The starting design was a nanobody that sat against its target, an MmcQ/YjbR family DNA-binding protein from Pseudomonadota, mainly through its CDR3 loop, with a small contribution from CDR2. All structures described here were predicted, and every binding outcome was inferred from them rather than measured. Residues are numbered sequentially along each chain, not by an antibody scheme.

Target sequence: MITRSEIFDYAEKKFDAKPDYPFEKFPHYAVLRHSDDDRWFGLVMDVAKDKLGLDGEGTVEVIDIKCHPQKVDDLKSKPGFRPAYHMNKEHWLTVVLDGSVSKDELFALLDESYELTK

Starting nanobody: QVQLVESGGGVVQPGRSLRLSCAASGFTISGNTVGWYRQAPGKQRELVASISAIDGRTNYADSVKGRFTISRDNSKNTMYLQMNSLKPEDTAVYYCATGSLFTQDEEDYDHWGQGTQVTVSS

The binder's Phe102 lay among target residues Phe23, Tyr29, Leu43, His86 and Met87, its backbone hydrogen-bonded to that of His86. Around it, the binder's Ile54 rested on target Phe23, Ser100 on His86 and Met87, Leu101 on Phe26 and His86, and Gln104 on Trp40. An acidic stretch of CDR3 followed: Asp105 formed salt bridges with target Arg39 and Lys66, Glu107 paired with Lys66, Asp108 hydrogen-bonded to Asn88 and Trp92, and Asp110 to Asn88.

The first candidate carried I54P in CDR2, and the modelled interface improved. Proline rested on target Phe23 as isoleucine had, while the binder's Phe102 gained contact with target Trp40. Proline rings stack well on aromatic side chains, and this one may also have steadied the loop. The substitution was carried forward.

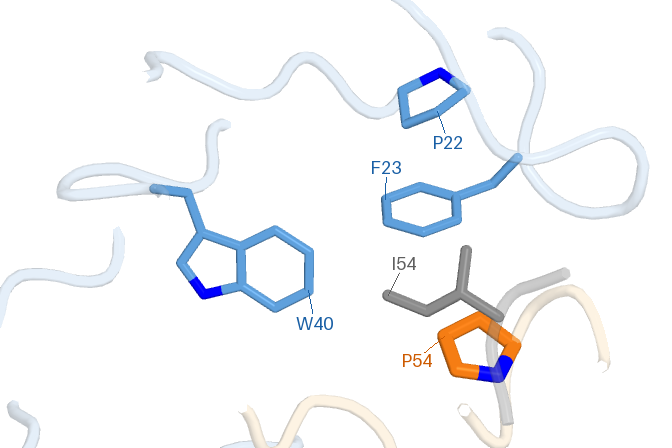
I54P beside target Pro22, Phe23 and Trp40, with the old side chain in gray, the new one in orange and target residues in blue. These views use one predicted model apiece and draw its polar contacts as dashes; some don't hold up in repeat predictions, and the text doesn't count them.

Combining D55H in CDR2 with F102W and D108H in CDR3 gave a far poorer predicted binder, which could not be placed reliably on the target. Asp55 had only grazed target Pro22 and Phe23, whereas Phe102 had occupied the hydrophobic patch and Asp108 had bonded to target Asn88 and Trp92. Larger rings may not have fitted at those closely engaged positions, but no single substitution could be blamed.

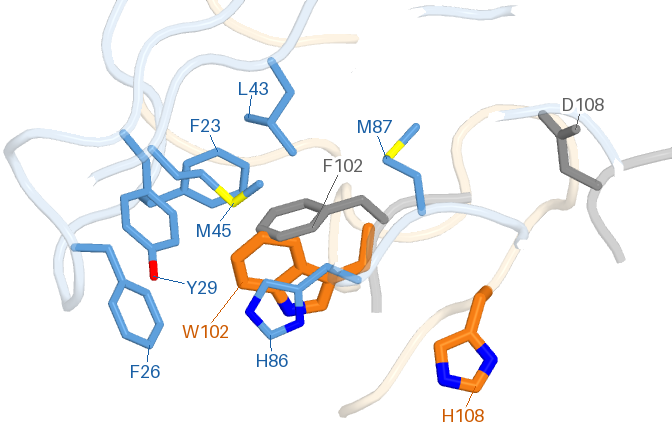
F102W and D108H, with target residues including Phe23, Tyr29, Leu43 and His86.

D108Y, made alone on the Pro54 design, left the nanobody much less likely to bind, by the model. No dependable pose emerged. Aspartate had hydrogen-bonded to target Asn88 through its backbone and to Trp92 through its side chain, and a long aromatic residue probably could not reproduce that compact arrangement.

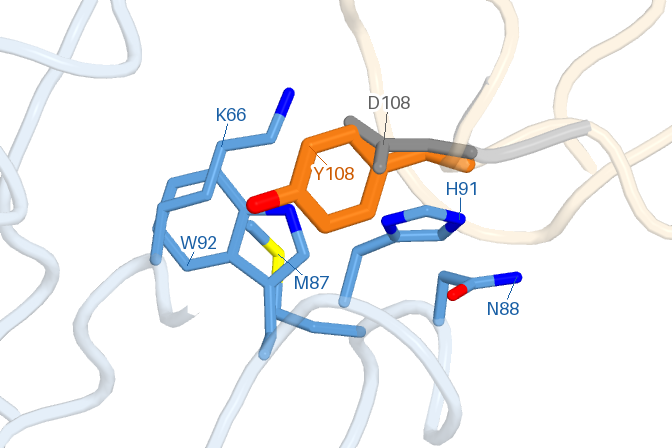
D108Y laid onto the earlier design's pose, near target Lys66, Asn88 and Trp92.

At the same position, D108L was also expected to reduce affinity sharply, and the binding mode was again uncertain. Leucine is branched like aspartate but has no charge, and its side chain cannot accept a hydrogen bond from target Trp92. This suggested that the site needed polar chemistry as well as a suitable shape, and Asp108 stayed.

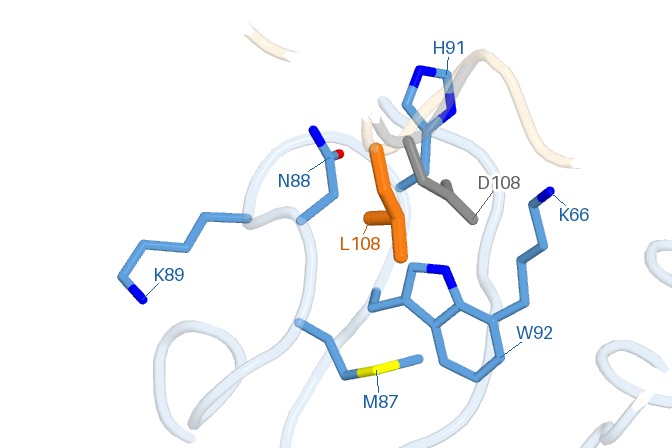
D108L superimposed on the earlier pose, with target Lys66, Asn88, His91 and Trp92.

The CDR3 substitution S100A was predicted to be helpful. In the Pro54 design, serine had leaned on target Met87 alone, whereas alanine met both His86 and Met87. Removing the hydroxyl plausibly suited a snug, largely nonpolar contact. Elsewhere, the binder's Arg57 no longer lay near the like-charged target Arg33, and its Glu107 stopped packing against target Lys66. The nanobody with Pro54 and Ala100 became the best design so far.

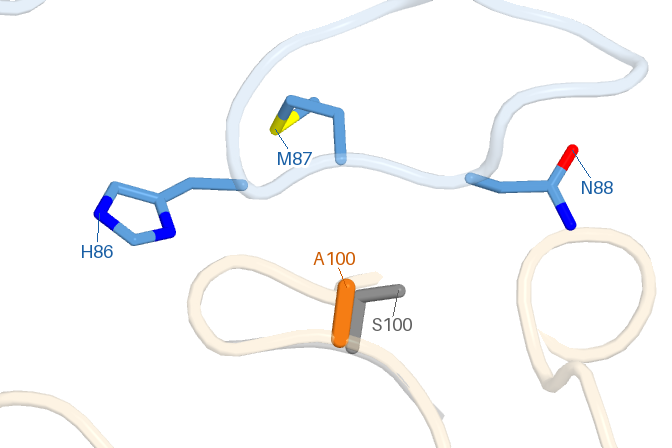
S100A next to target His86, Met87 and Asn88.

With L101H, one residue along, the modelled interface deteriorated markedly. Leucine had spanned target Phe26 and His86, but histidine kept only His86. Its neighbours in the binder also lost ground, Ala100 parting from target His86 and Phe102 from Trp40. The more polar ring seemed to unsettle the seating of this whole segment, and leucine was retained.

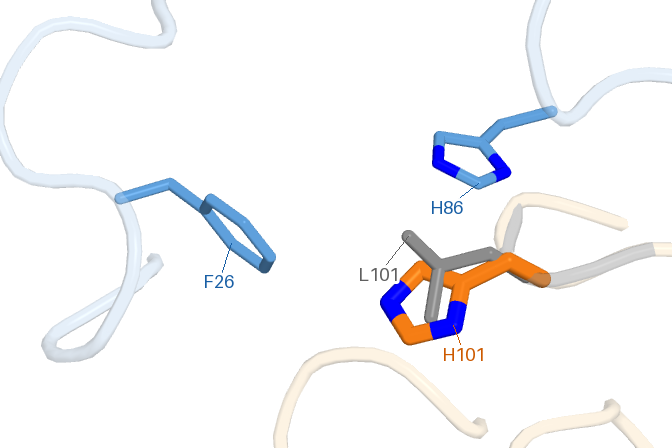
L101H with target Phe26 and His86.

In CDR2, P54Y left predicted binding about the same. Tyrosine reached target Trp40 as well as Phe23, while the binder's Phe102 picked up target Phe26 and Glu107 again lay against Lys66. The position evidently had room for a larger ring, but the added contacts brought no clear benefit, so Pro54 remained.

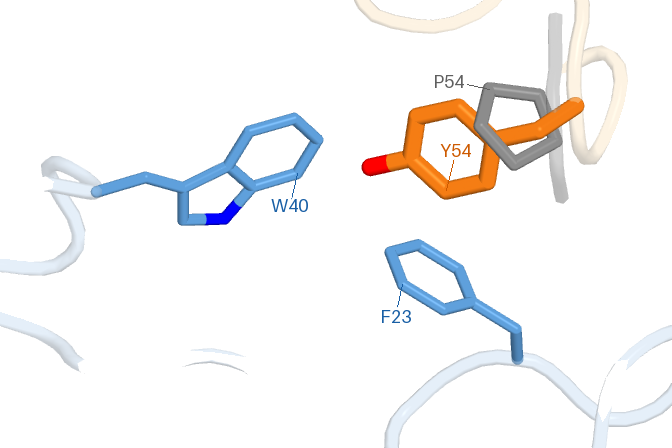
P54Y beside target Phe23 and Trp40.

A100F was predicted to be very harmful. Phenylalanine still touched target His86 and Met87, and the binder's Phe102 even gained a backbone hydrogen bond to target Trp40, so the contacts did not explain the result. Fitting a large ring where a methyl group had sufficed may have strained the loop.

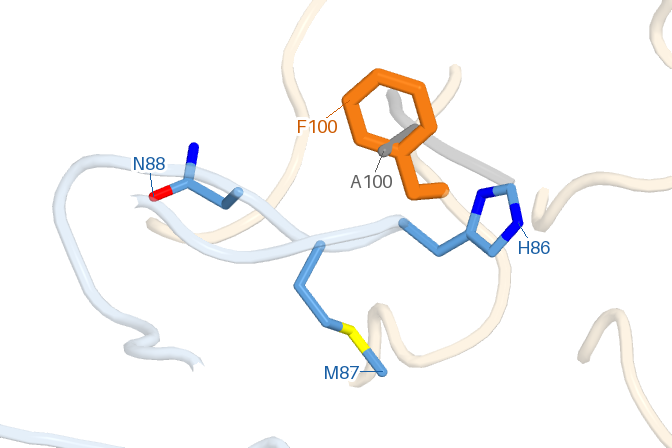
A100F with target His86, Met87 and Asn88.

A candidate bearing Y109P in CDR3 was far less likely to bind, by the model, and had no trustworthy placement. Tyrosine had merely brushed target Asn88, so lost contact was an unlikely cause. Proline restricts the backbone and removes its amide hydrogen, which could have distorted the loop between the binder's hydrogen-bonding Asp108 and Asp110.

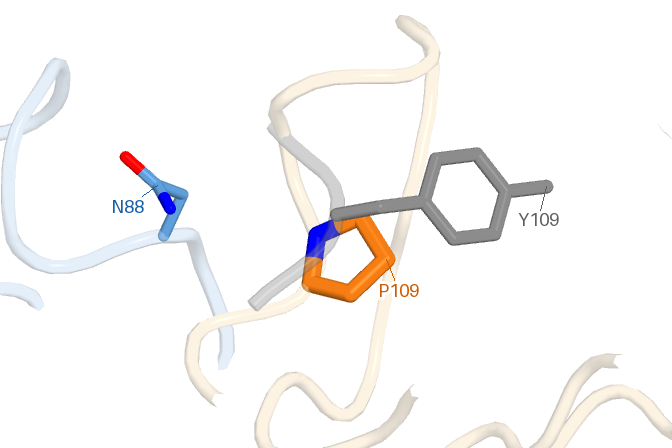
Y109P near target Asn88.

Together, P54I, A100Y and T103Y were expected to reduce affinity greatly, and no convincing complex was obtained. Pro54 had rested on target Phe23 and Ala100 on His86 and Met87, while Thr103 had scarcely reached Trp40. Bulk at position 100 was a reasonable suspect given A100F, although its effect could not be separated from those of the other substitutions.

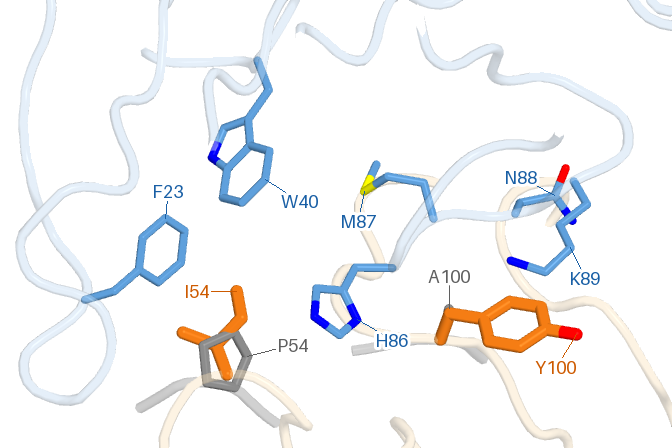
A100Y and P54I, with target residues including Phe23, Trp40, His86 and Met87.

D108A produced a much poorer predicted binder with no settled pose. In the best design so far, Asp108 formed a salt bridge with target Lys66 in addition to its hydrogen bonds with Asn88 and Trp92. Since small alanine fared as badly as leucine and tyrosine, loss of the carboxylate accounted for the series better than crowding did.

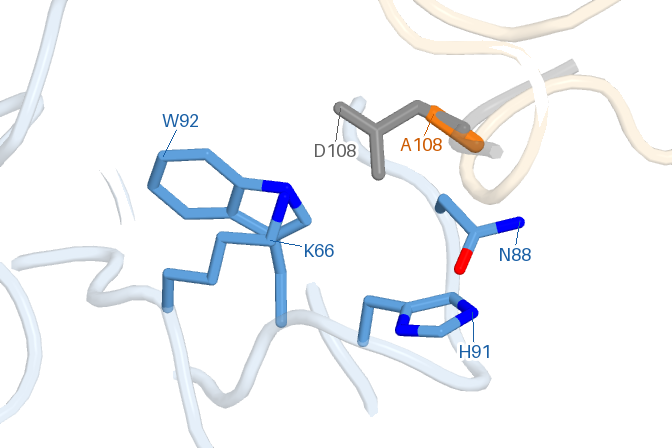
D108A overlaid on the earlier pose, among target Lys66, Asn88, His91 and Trp92.

Further along CDR3, D110T was predicted to be harmless but no improvement. Threonine gave up the hydrogen bond to target Asn88 and only skimmed that residue. The binder also lost the contact of Ala100 with target His86 and the salt bridge of Asp108 with Lys66, while Gln104 gained a hydrogen bond to Trp40, perhaps in compensation. Asp110 was kept, though it appeared more dispensable than Asp108.

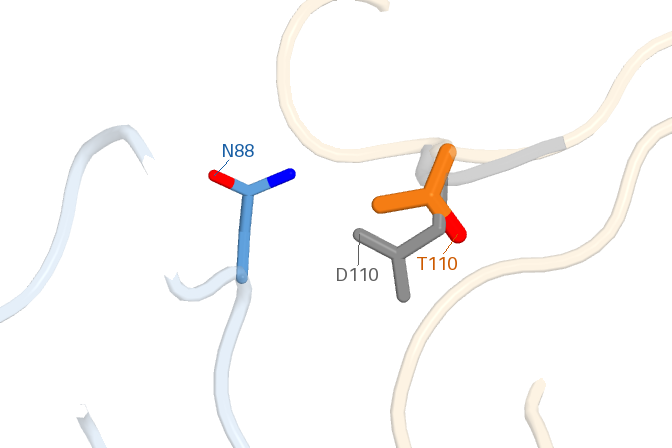
D110T beside target Asn88.

By the model, F102I made binding far less likely, and the nanobody's position became uncertain. Phenylalanine had reached target Phe23, Tyr29, Trp40, Leu43, His86 and Met87. Isoleucine is also hydrophobic, but it is shorter and branches near the backbone. It probably could not fill this aromatic-rich site, and may have disturbed the backbone hydrogen bond to target His86.

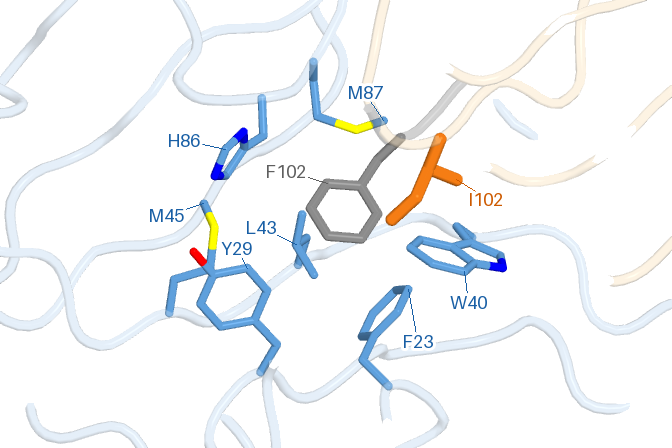
F102I amid target residues including Phe23, Tyr29, Trp40, Leu43 and His86.

When S52T in CDR2 was combined with Q104R and D105E in CDR3, the modelled interface improved greatly. Position 52 made no consistent target contact before or after. Arg104 stayed against target Trp40, but lacked glutamine's hydrogen bond to that residue's backbone and its contact with Arg39. Glu105 lay against target Arg39 without aspartate's salt bridges to Arg39 and Lys66. Meanwhile the binder's Glu107 left target His91 and gained a salt bridge with Arg39, Pro54 reached target Phe26, and Asp108 settled against target Trp92.

Arginine can stack favorably on tryptophan, and the longer glutamate may have allowed the charge pairs to rearrange, but the benefit could only be assigned to the set. All three substitutions joined Pro54 and Ala100 in the best design so far.

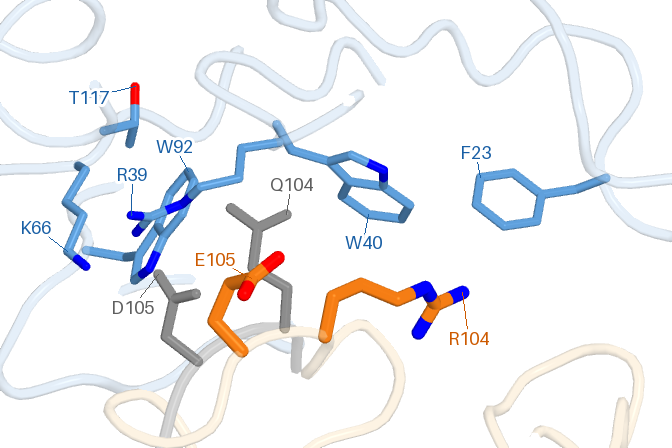
Q104R and D105E, with target residues including Arg39, Trp40, Lys66 and Trp92.

On this background, A100I was predicted to be strongly harmful, leaving no reliable bound arrangement. Alanine had fitted against target His86 and Met87, and branched isoleucine presumably needed more room than was available. This agreed with the outcome for phenylalanine at the same position.

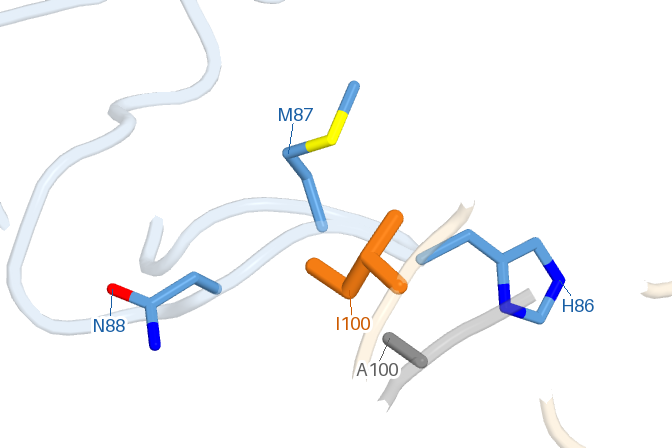
A100I placed on the earlier pose, next to target His86, Met87 and Asn88.

The candidate with L101V, T103P and R104L was a far poorer predicted binder and could not be positioned with confidence. Leu101 had contacted target His86, Thr103 had lightly touched His86 and Met87, and Arg104 had lain on Trp40. A shorter side chain and a proline flanking the binder's Phe102 may have reshaped the loop, or the loss of arginine may have mattered; the combination left this open.

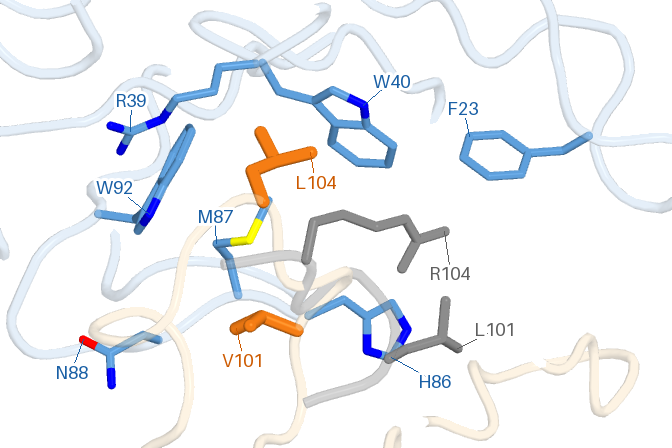
L101V and R104L laid onto the earlier pose, with target Arg39, Trp40, His86 and Met87.

Introducing A100G with the reversions R104Q and E105D was expected to reduce affinity substantially. The pose shifted, and glycine kept only a faint contact with target His86. Gln104 recovered its hydrogen bond to target Trp40, and Asp105 its salt bridges with Arg39 and Lys66, but the binder's Phe102 lost its backbone bond to target His86. Pro54 exchanged target Phe26 for Pro22, and Glu107 traded its bridge to target Arg39 for contacts with Asn88 and His91. Glycine may have loosened the loop, although the reversions also undid part of a favorable combination. None of these substitutions was kept.

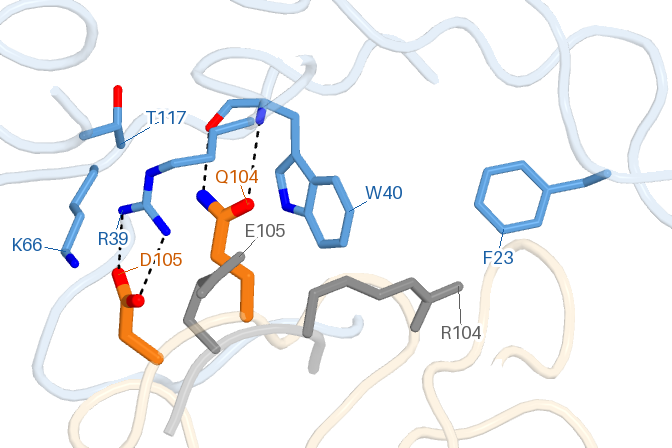
R104Q and E105D near target Arg39, Trp40 and Lys66.

The best design overall carried S52T, I54P, S100A, Q104R and D105E. It was a far better predicted binder than the starting nanobody, and its interface was modelled with confidence.

Final nanobody: QVQLVESGGGVVQPGRSLRLSCAASGFTISGNTVGWYRQAPGKQRELVASITAPDGRTNYADSVKGRFTISRDNSKNTMYLQMNSLKPEDTAVYYCATGALFTREEEDYDHWGQGTQVTVSS

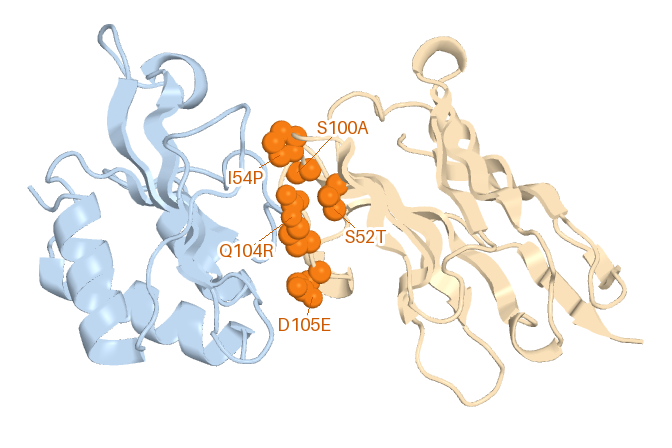
The whole final complex, with the target in pale blue, the binder in pale orange and side chains that differ from the start as orange spheres.

Against this target, the predictions favored a binder anchored by Phe102 and Asp108. Position 102 was best served by a phenyl ring among target Phe23, Tyr29, Trp40, Leu43 and Met87, with its backbone bonded to His86. Position 108 called for a short carboxylate within reach of target Lys66 and Trp92. In support, the models preferred alanine at 100, leucine at 101, and a proline or tyrosine ring at 54 against target Phe23. They favored Thr52, Arg104 and Glu105 as a group, with the binder's Glu107 bridging target Arg39 and Lys66, and tolerated threonine at 110.

The predictions argued against bulk at binder position 100, histidine at 101, isoleucine at 102, loss of the acid at 108 and proline at 109. Additional contacts alone did not ensure better predicted binding, which appeared to depend more on preserving the fit of CDR3 around its aromatic and acidic anchors.